Substitutions in a nanobody against the cytochrome b-c1 Rieske subunit

The target is the Rieske subunit of mitochondrial cytochrome b-c1: MTFMWTGKPLFVRHRTEKEITAEQNIALSELRDPQHDKDRVTNPTWVIIIGVCTHLGCVPIANAGDYGGYYCPCHGSHYDASGRMRKGPAPLNLEVPYYEFPDEDTVIVG

The starting nanobody, numbered sequentially along its chain, is: EVQLVESGGGVVQPGGSLRLSCVASRIPFSRISFAWYRQTPGNQRDWLATIYSTGSTDYADSVKGRFTVSRDNAKNTVYLQMNSLRPEDTALYYCRDSFRSYWGQGTLVTVSS

Backbone model:
């Protein structure tokens, strides 16, 4: 799902157990910006990220690229299903905004 | 801007305990998750534990049962209680704001007989 938040795309992704397990099993040594998946989410089922490529700020395409996550078409950056940088010129993972779940059906971002 | 300061490292014998502290400033502390990582020479940083804004915790298998992460929102401080320390736990320990890329300078823990 894609929303607009503070003039930027906000990606909200529901993950299957298979996707969660795959992302949690990625070794930090494989990551340019080494951050564990559990350290990017408060509930593994939900990924909340800013849809602004960390290279030059293009909007990545959801459900695209070689790592089951996001693909930035401007210069070929690939992000995984945790929004972590896997391939291409971008230097950092997609940003996770500050957010909280006050209940199971509500998220407050910012 | 955001500043994270680790402390509490030192030299301890195997089987001993240490409590690390991470004091955060200029950050909405009570709404933020924090994590502990460690790094040995020549290796990448390893994730150890995360404490969520709710107080819930998650641990790497290598430290589960021996390390406990906690937080004190009144003091803007995250703690790592390390028990049953082993020589393999020798490392530079870092805290991190889980949602942004802010790292502390680290605090050194040495476990030697």
């Amino acid at each position: 799902m894609t929303f607009m938040w503070t003039g930027k795309p906000l990606f909200v992704r529901h993950r299957t157990e298979k996707e969660i397990t795959a992302e949690q099993n990625i070794a930090l040594s494989e990551l340019r910006d080494p951050q564990h998946d559990k350290d990017r989410v408060t509930n593994p089922t939900w990924v909340i990220i800013i849809g602004v490529c960390t290279h030059l700020g293009c909007v990545p395409i959801a459900n695209a690229g070689d790592y089951g996550g996001y693909y930035c078409p401007c210069h070929g950056s690939h992000y995984d299903a945790s929004g972590r940088m896997r391939k291409g010129p971008a230097p950092l993972n997609l940003e996770v905004p500050y957010y909280e779940f006050p209940d199971e059906d509500t998220v407050i971002v910012g | 801007e955001v500043q994270l300061v680790e402390s509490g490292g030192g030299v301890v014998q195997p089987g001993g305990s240490l409590r690390l502290s991470c004091v955060a400033s200029r950050i909405p502390f009570s709404r933020i998750s924090f994590a502990w990582y460690r790094q040995t020479p020549g290796n990448q940083r390893d994730w150890l534990a995360t404490i969520y804004s709710t107080g819930s915790t998650d641990y790497a298998d290598s430290v589960k049962g021996r390390f406990t992460v906690s937080r004190d929102n009144a003091k803007n401080t995250v703690y790592l209680q390390m028990n049953s320390l082993r020589p393999e736990d020798t490392a530079l320990y870092y805290c991190r704001d889980s949602f942004r890329s802010y790292w502390g300078q680290g605090t050194l823990v040495t476990v030697s007989s």

All structures and binding outcomes here are predictions from modeled complexes, not measurements.

My read on the first mutant, Pro28Ile + Arg31Phe + Arg100Trp, is a large predicted loss of affinity against the starting design. In that design, Pro28 in CDR1 and Arg100 in CDR3 lie against the target's Tyr98, while Arg31 in CDR1 hydrogen-bonds to the backbone of target Gly110. Phenylalanine cannot make that bond, and the other replacements change the shape presented to the tyrosine. The mutant has no reliable modeled pose, and the blame cannot be divided among its substitutions.

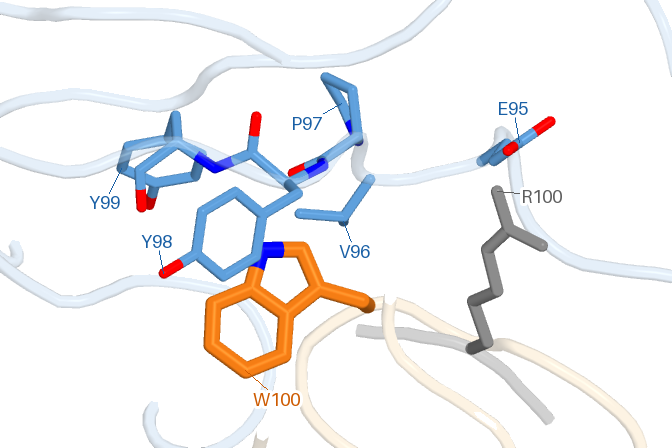
Arg100Trp near target Val96, Pro97 and Tyr98, with the old side chain gray, the new one orange and target residues blue. These views use one predicted model apiece and draw its polar contacts as dashes; only those that persist from model to model count as bonds in the text.

Arg31Leu on its own is predicted to disfavor binding. Leucine has no side-chain donor to offer the backbone of target Gly110, and the complex becomes uncertain. I infer that this position needs arginine's long polar reach.

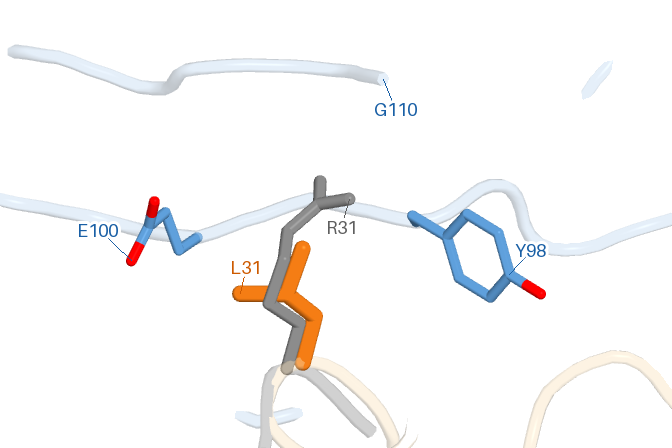
Arg31Leu with target Tyr98, Glu100 and Gly110.

For Ala35Leu + Tyr52His + Arg100Glu, the prediction is a much looser binder than the starting design. Ala35 in CDR1 only grazes target Asp39, and Tyr52 in CDR2 hydrogen-bonds to the backbone of target Lys38 and rests on Thr42. Leucine may crowd the aspartate, histidine may fall short of the backbone, and glutamate brings negative charge near the target's Glu95. With no dependable pose, these remain possibilities.

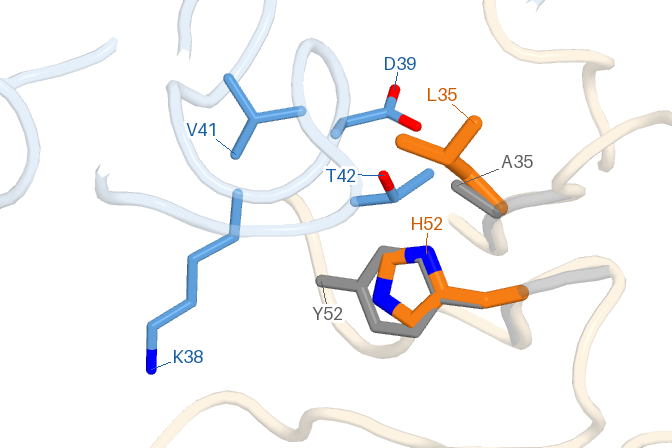
Tyr52His and Ala35Leu, laid onto the earlier pose, with target Lys38, Asp39 and Thr42.

After Pro28Tyr + Ile32Val + Asp58Gln, the computed affinity is lower. Pro28 and Ile32 in CDR1 both contact target Tyr98, and Asp58 in CDR2 forms a salt bridge with target Lys38. Neutral glutamine gives up that charge pairing just as the surface facing the tyrosine is reshaped. Either could matter, and the model cannot place the mutant with confidence.

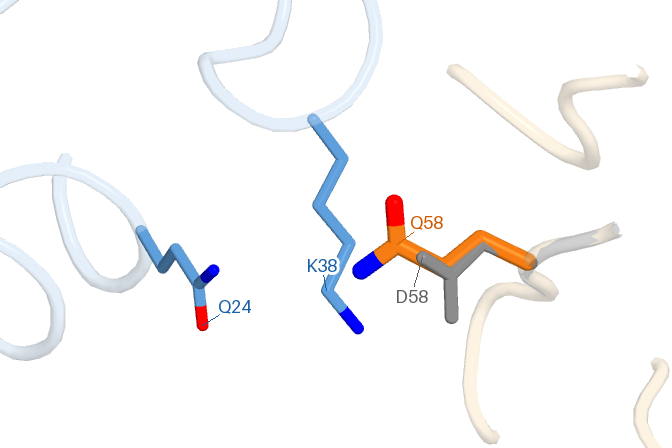
Asp58Gln, laid onto the earlier pose, with target Gln24 and Lys38.

The CDR3 mutant Asp97Phe + Phe99Pro + Arg100Val is expected to underperform the starting design. The binder's Asp97 only brushes target Tyr98, but its Phe99 sits against target Thr42, Val96, Tyr98 and Tyr99. Proline removes that aromatic ring and constrains the loop, which makes it a suspect, though the combination and the unsettled pose prevent a verdict.

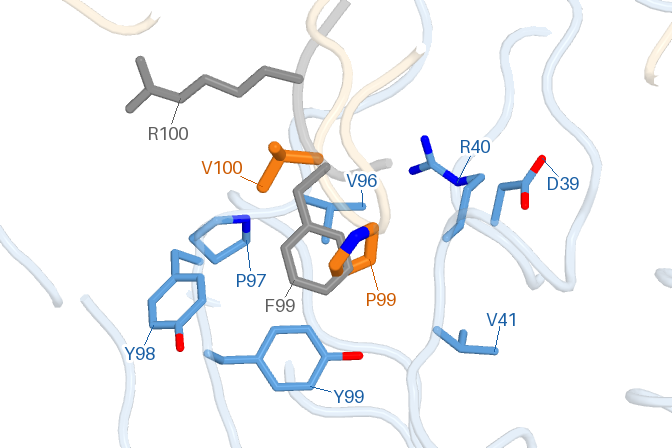
Phe99Pro and Arg100Val with target Arg40, Val96, Tyr98 and Tyr99.

I read Thr50Ser + Arg100Gly + Ser101Asn as a probable gain in modeled affinity. In CDR2, Thr50 was only marginally in contact with target Lys38 and Asp39, whereas Ser50 hydrogen-bonds to Asp39. Gly100 gives up the arginine's packing on target Tyr98, and Asn101 skims target Leu92 where the serine skimmed Asp33.

The interface also shifts elsewhere. The binder's Ile27 reaches target Tyr98, and its Arg31 trades the bond to Gly110 for a salt bridge with target Glu100. Framework Tyr37 loses its hold on target Leu28 and the His36 backbone. Removing a bulky side chain may let the loops settle differently, but no single substitution can take the credit. All three are carried forward in the best design so far.

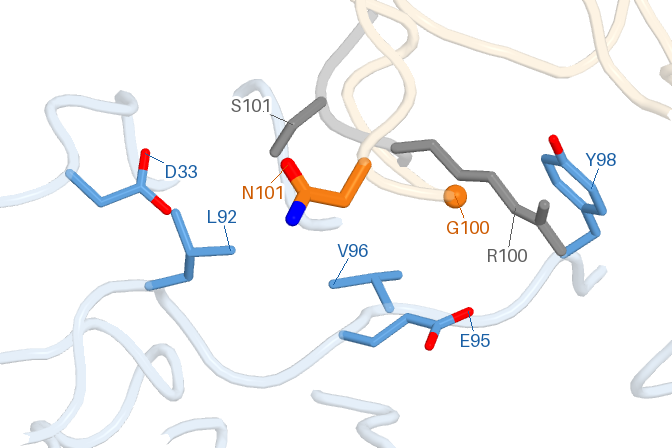
Arg100Gly and Ser101Asn with target Asp33, Leu92, Val96 and Tyr98.

Ile32Thr, added in CDR1, favors binding in the prediction. Threonine lies against target Tyr98 as isoleucine did, and the neighboring Arg31 recovers its hydrogen bond to the backbone of target Gly110. The smaller side chain may let the loop sit better while preserving the packing. Thr32 stays.

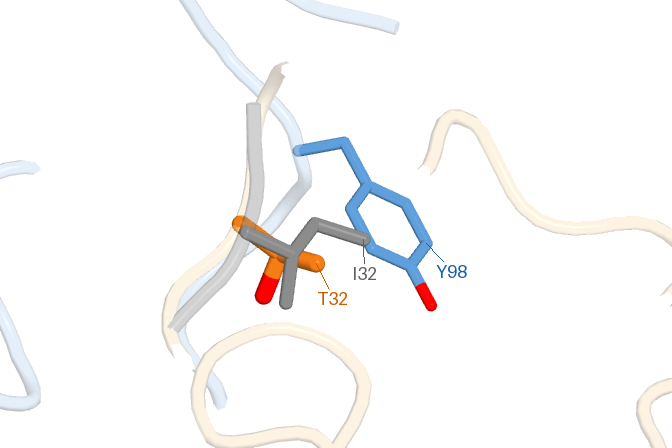
Ile32Thr beside target Tyr98.

For Ser53Leu, the modeled outcome is a binder about on par with the best design so far. This CDR2 serine hardly reaches target Thr42, and leucine makes proper contact with it. The added packing brings no evident benefit, perhaps because it is peripheral, so the serine is kept.

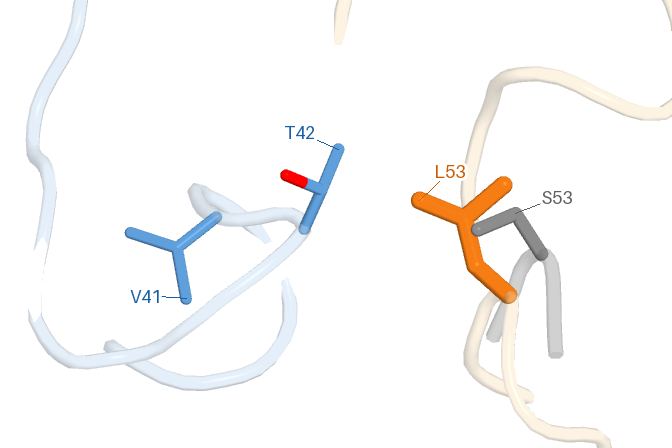
Ser53Leu with target Val41 and Thr42.

After Ser98Tyr, the predicted affinity is much lower. The binder's Ser98, in CDR3, nestles against target Asp39 and hydrogen-bonds to it, while its backbone bonds to target Gln35. The mutant yields no trustworthy pose, and I suspect that this close polar site has no room for a ring.

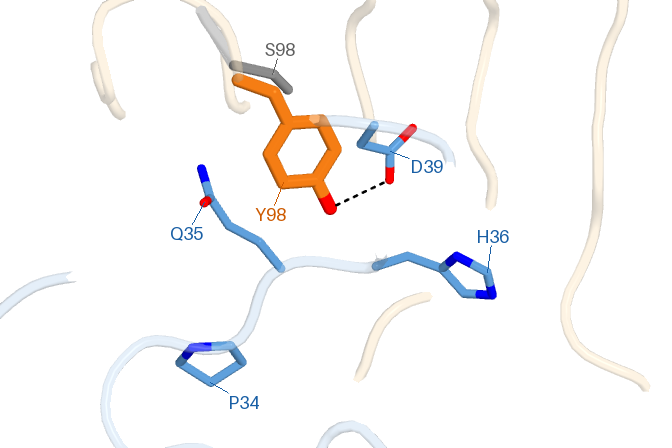
Ser98Tyr with target Gln35, His36 and Asp39.

Predicted binding of Ser50Tyr + Arg96Thr + Asp97Trp falls far below that of the best design so far. Ser50 bonds to target Asp39. In CDR3, Arg96 forms a salt bridge with target Asp33, bonds to the Pro34 backbone and lies along Gln35, while Asp97 now hydrogen-bonds to target Tyr98. Threonine lacks arginine's charge and reach, and large rings replace the small polar groups. Any of these could account for the failure to find a convincing pose.

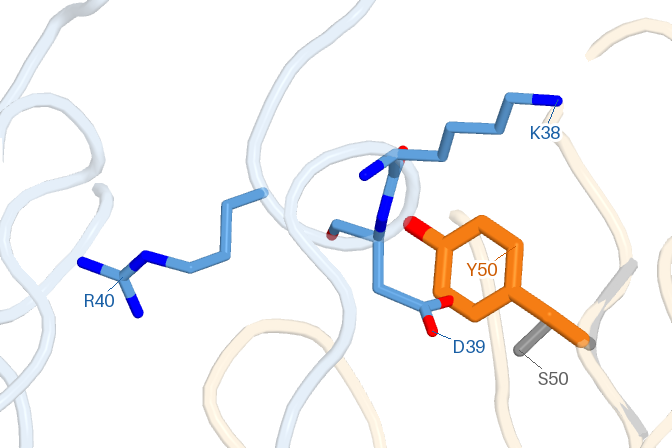
Ser50Tyr, laid onto the earlier pose, with target Lys38, Asp39 and Arg40.

My read on Phe99Arg is a large drop in predicted affinity. The phenylalanine by now contacts target Arg40, Val41, Thr42, Val96, Tyr98 and Tyr99. Arginine would put a flexible, charged side chain into a largely nonpolar recess beside another arginine. That mismatch is a reasonable inference, although the mutant's placement is uncertain.

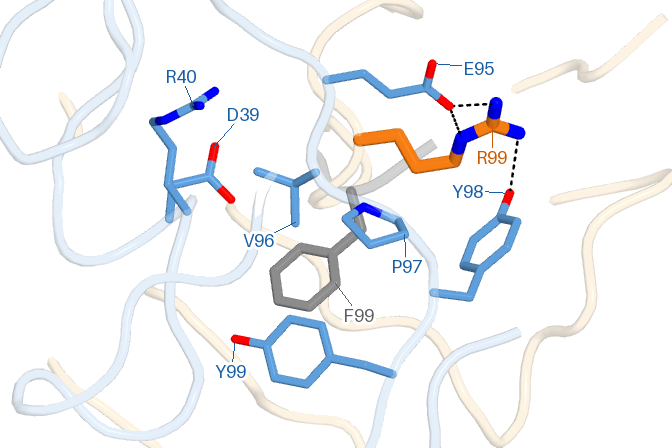
Phe99Arg with target Arg40, Val96, Tyr98 and Tyr99.

Pro28Tyr, this time alone, strongly disfavors binding in the model. The binder's proline rests on target Tyr98, and with tyrosine in its place no clear pose emerges. Proline's compact shape, its restraint on the CDR1 backbone, or both, seem to matter more than a chance at aromatic stacking.

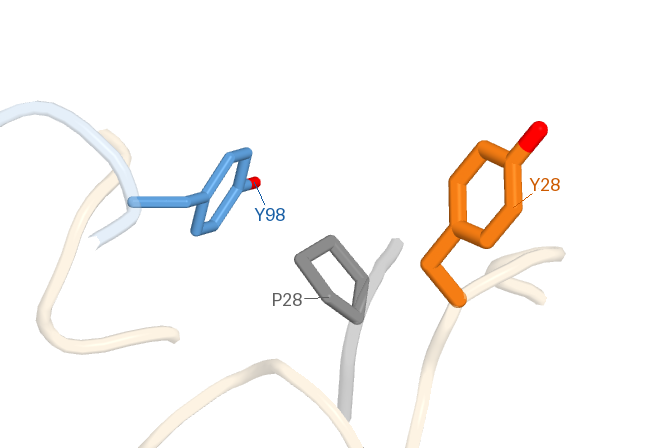
Pro28Tyr beside target Tyr98.

For Ser33Ile, the prediction is a tighter binder than the best design so far. This CDR1 serine only just reaches target Asp39, and isoleucine packs against it. The binder's Tyr52 also gains a hydrogen bond to Asp39, and its Phe99 extends onto target Pro97. A hydrophobic residue beside an aspartate may look odd, but it probably fills a gap while polar neighbors satisfy the carboxylate. Ile33 is carried forward.

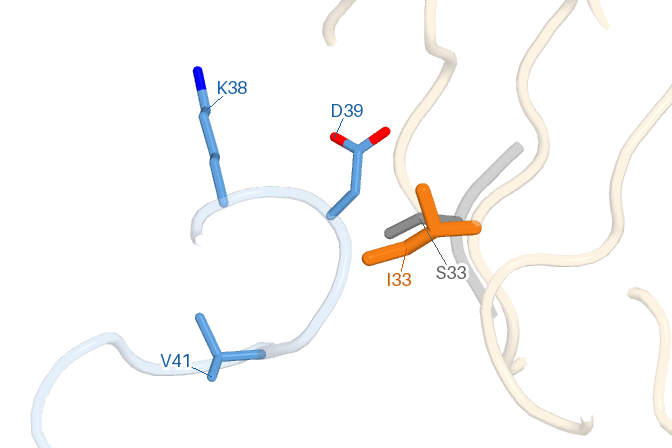
Ser33Ile with target Lys38, Asp39 and Val41.

After Phe99Leu, the computed affinity is far lower. Leucine keeps contact with target Val96, Tyr98 and Tyr99 but loses Arg40, Val41, Thr42 and Pro97. The binder also loses Ile27's packing on target Tyr98, Tyr52's bond to Asp39 and framework Gln44's bond to the Arg32 backbone. Being hydrophobic is apparently not enough here, and the broad ring seems to seat the whole interface.

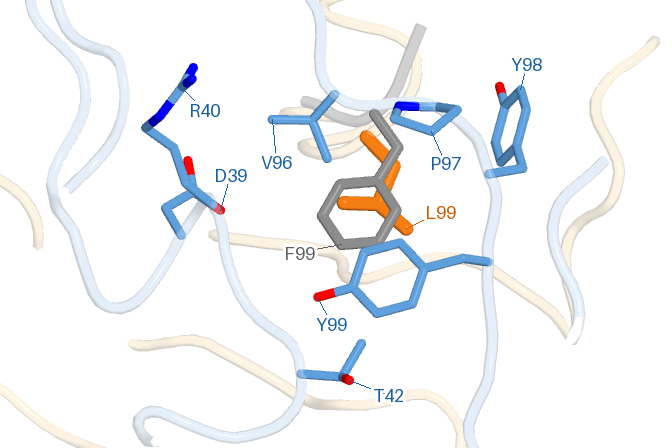
Phe99Leu with target Arg40, Thr42, Val96, Pro97 and Tyr98.

The Ser98Thr mutant is expected to underperform the best design so far. Serine at this stage simply packs against target Asp39, and threonine adds hydrogen bonds to Gln35 and the Asp39 backbone. In CDR1, however, Arg31 loses both target Glu100 and Gly110, and Thr32 leaves target Tyr98. The extra methyl may shift the binder enough to cost more than it gains locally, which would agree with the tyrosine result.

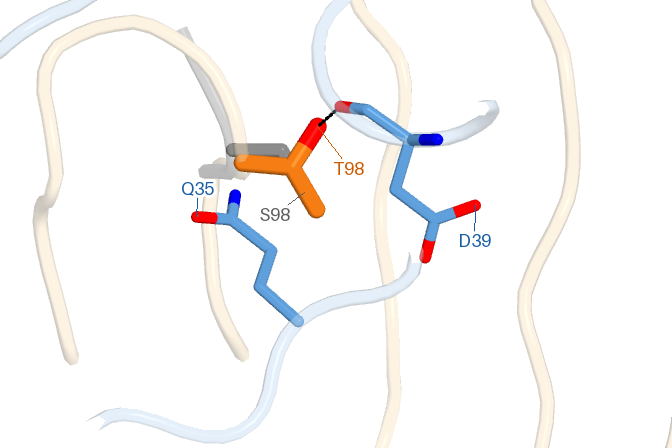
Ser98Thr with target Gln35 and Asp39.

I read Asp97Leu + Gly100Ala + Tyr102Ala as a large predicted loss of affinity. The binder's Asp97 and Tyr102 both contact target Tyr98, the former through a hydrogen bond, and Gly100 now makes a backbone-to-backbone bond with target Val96. The mutant removes a polar partner and a ring from the tyrosine's surroundings and adds a methyl at the glycine. Its pose is unresolved, and the effects cannot be separated.

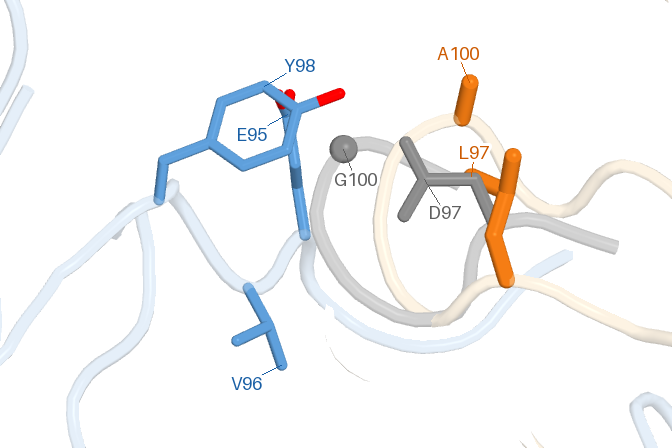
Gly100Ala and Asp97Leu with target Glu95, Val96 and Tyr98.

Gly100Asp by itself is predicted to weigh heavily against binding, and it gives no credible complex. Glycine probably permits the close approach needed for the backbone bond to target Val96. Aspartate adds bulk, restricts the backbone and brings negative charge near target Glu95. The starting design accommodated arginine here, but without that bond.

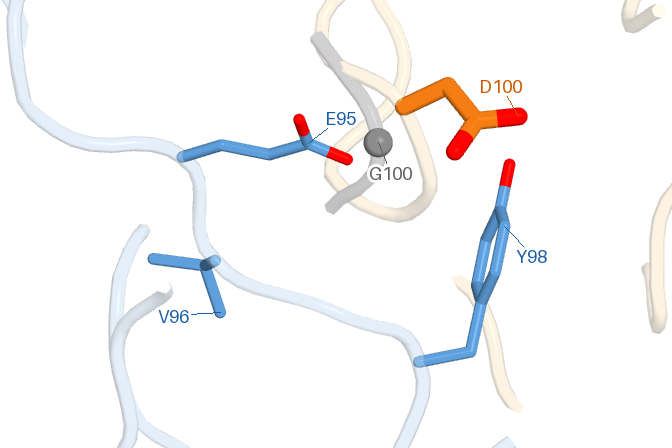
Gly100Asp, laid onto the earlier pose, with target Glu95, Val96 and Tyr98.

The best design overall carries Ile32Thr + Ser33Ile + Thr50Ser + Arg100Gly + Ser101Asn. It has a confidently modeled interface and is predicted to bind far better than the starting nanobody. Its sequence is: EVQLVESGGGVVQPGGSLRLSCVASRIPFSRTIFAWYRQTPGNQRDWLASIYSTGSTDYADSVKGRFTVSRDNAKNTVYLQMNSLRPEDTALYYCRDSFGNYWGQGTLVTVSS

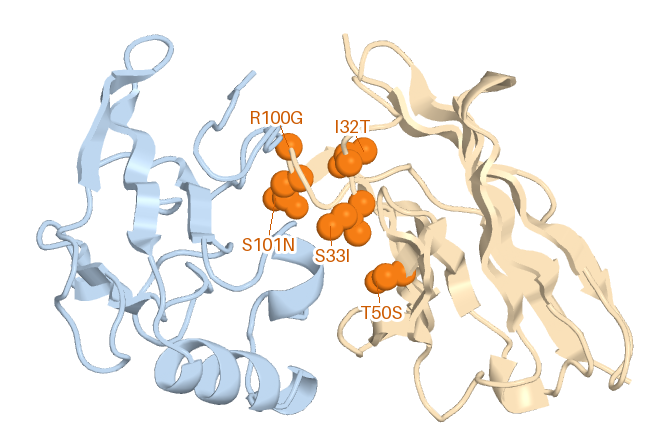
The final complex, with the target pale blue, the binder pale orange and side chains that differ from the start as orange spheres.

The predictions favor a binder that grips the target around Tyr98 and Asp39, with phenylalanine at binder position 99 spanning the surface between them. Around target Tyr98 they favor compact Pro28 and Thr32, supported by Ile27, Asp97 and Tyr102. Around target Asp39 they favor a small serine at 98, isoleucine packing from 33, and hydrogen-bonding hydroxyls at 50 and 52. Glycine suits binder position 100, where the backbone meets target Val96. Arg31 and Arg96 pair with the target's Glu100 and Asp33, though only Arg31 was tested alone.

The predictions argue against leucine or arginine at binder position 99, added bulk at 98, tyrosine at 28, aspartate at 100 and a nonpolar replacement for Arg31. They also suggest that a new local contact is worth having only when the rest of the interface stays seated.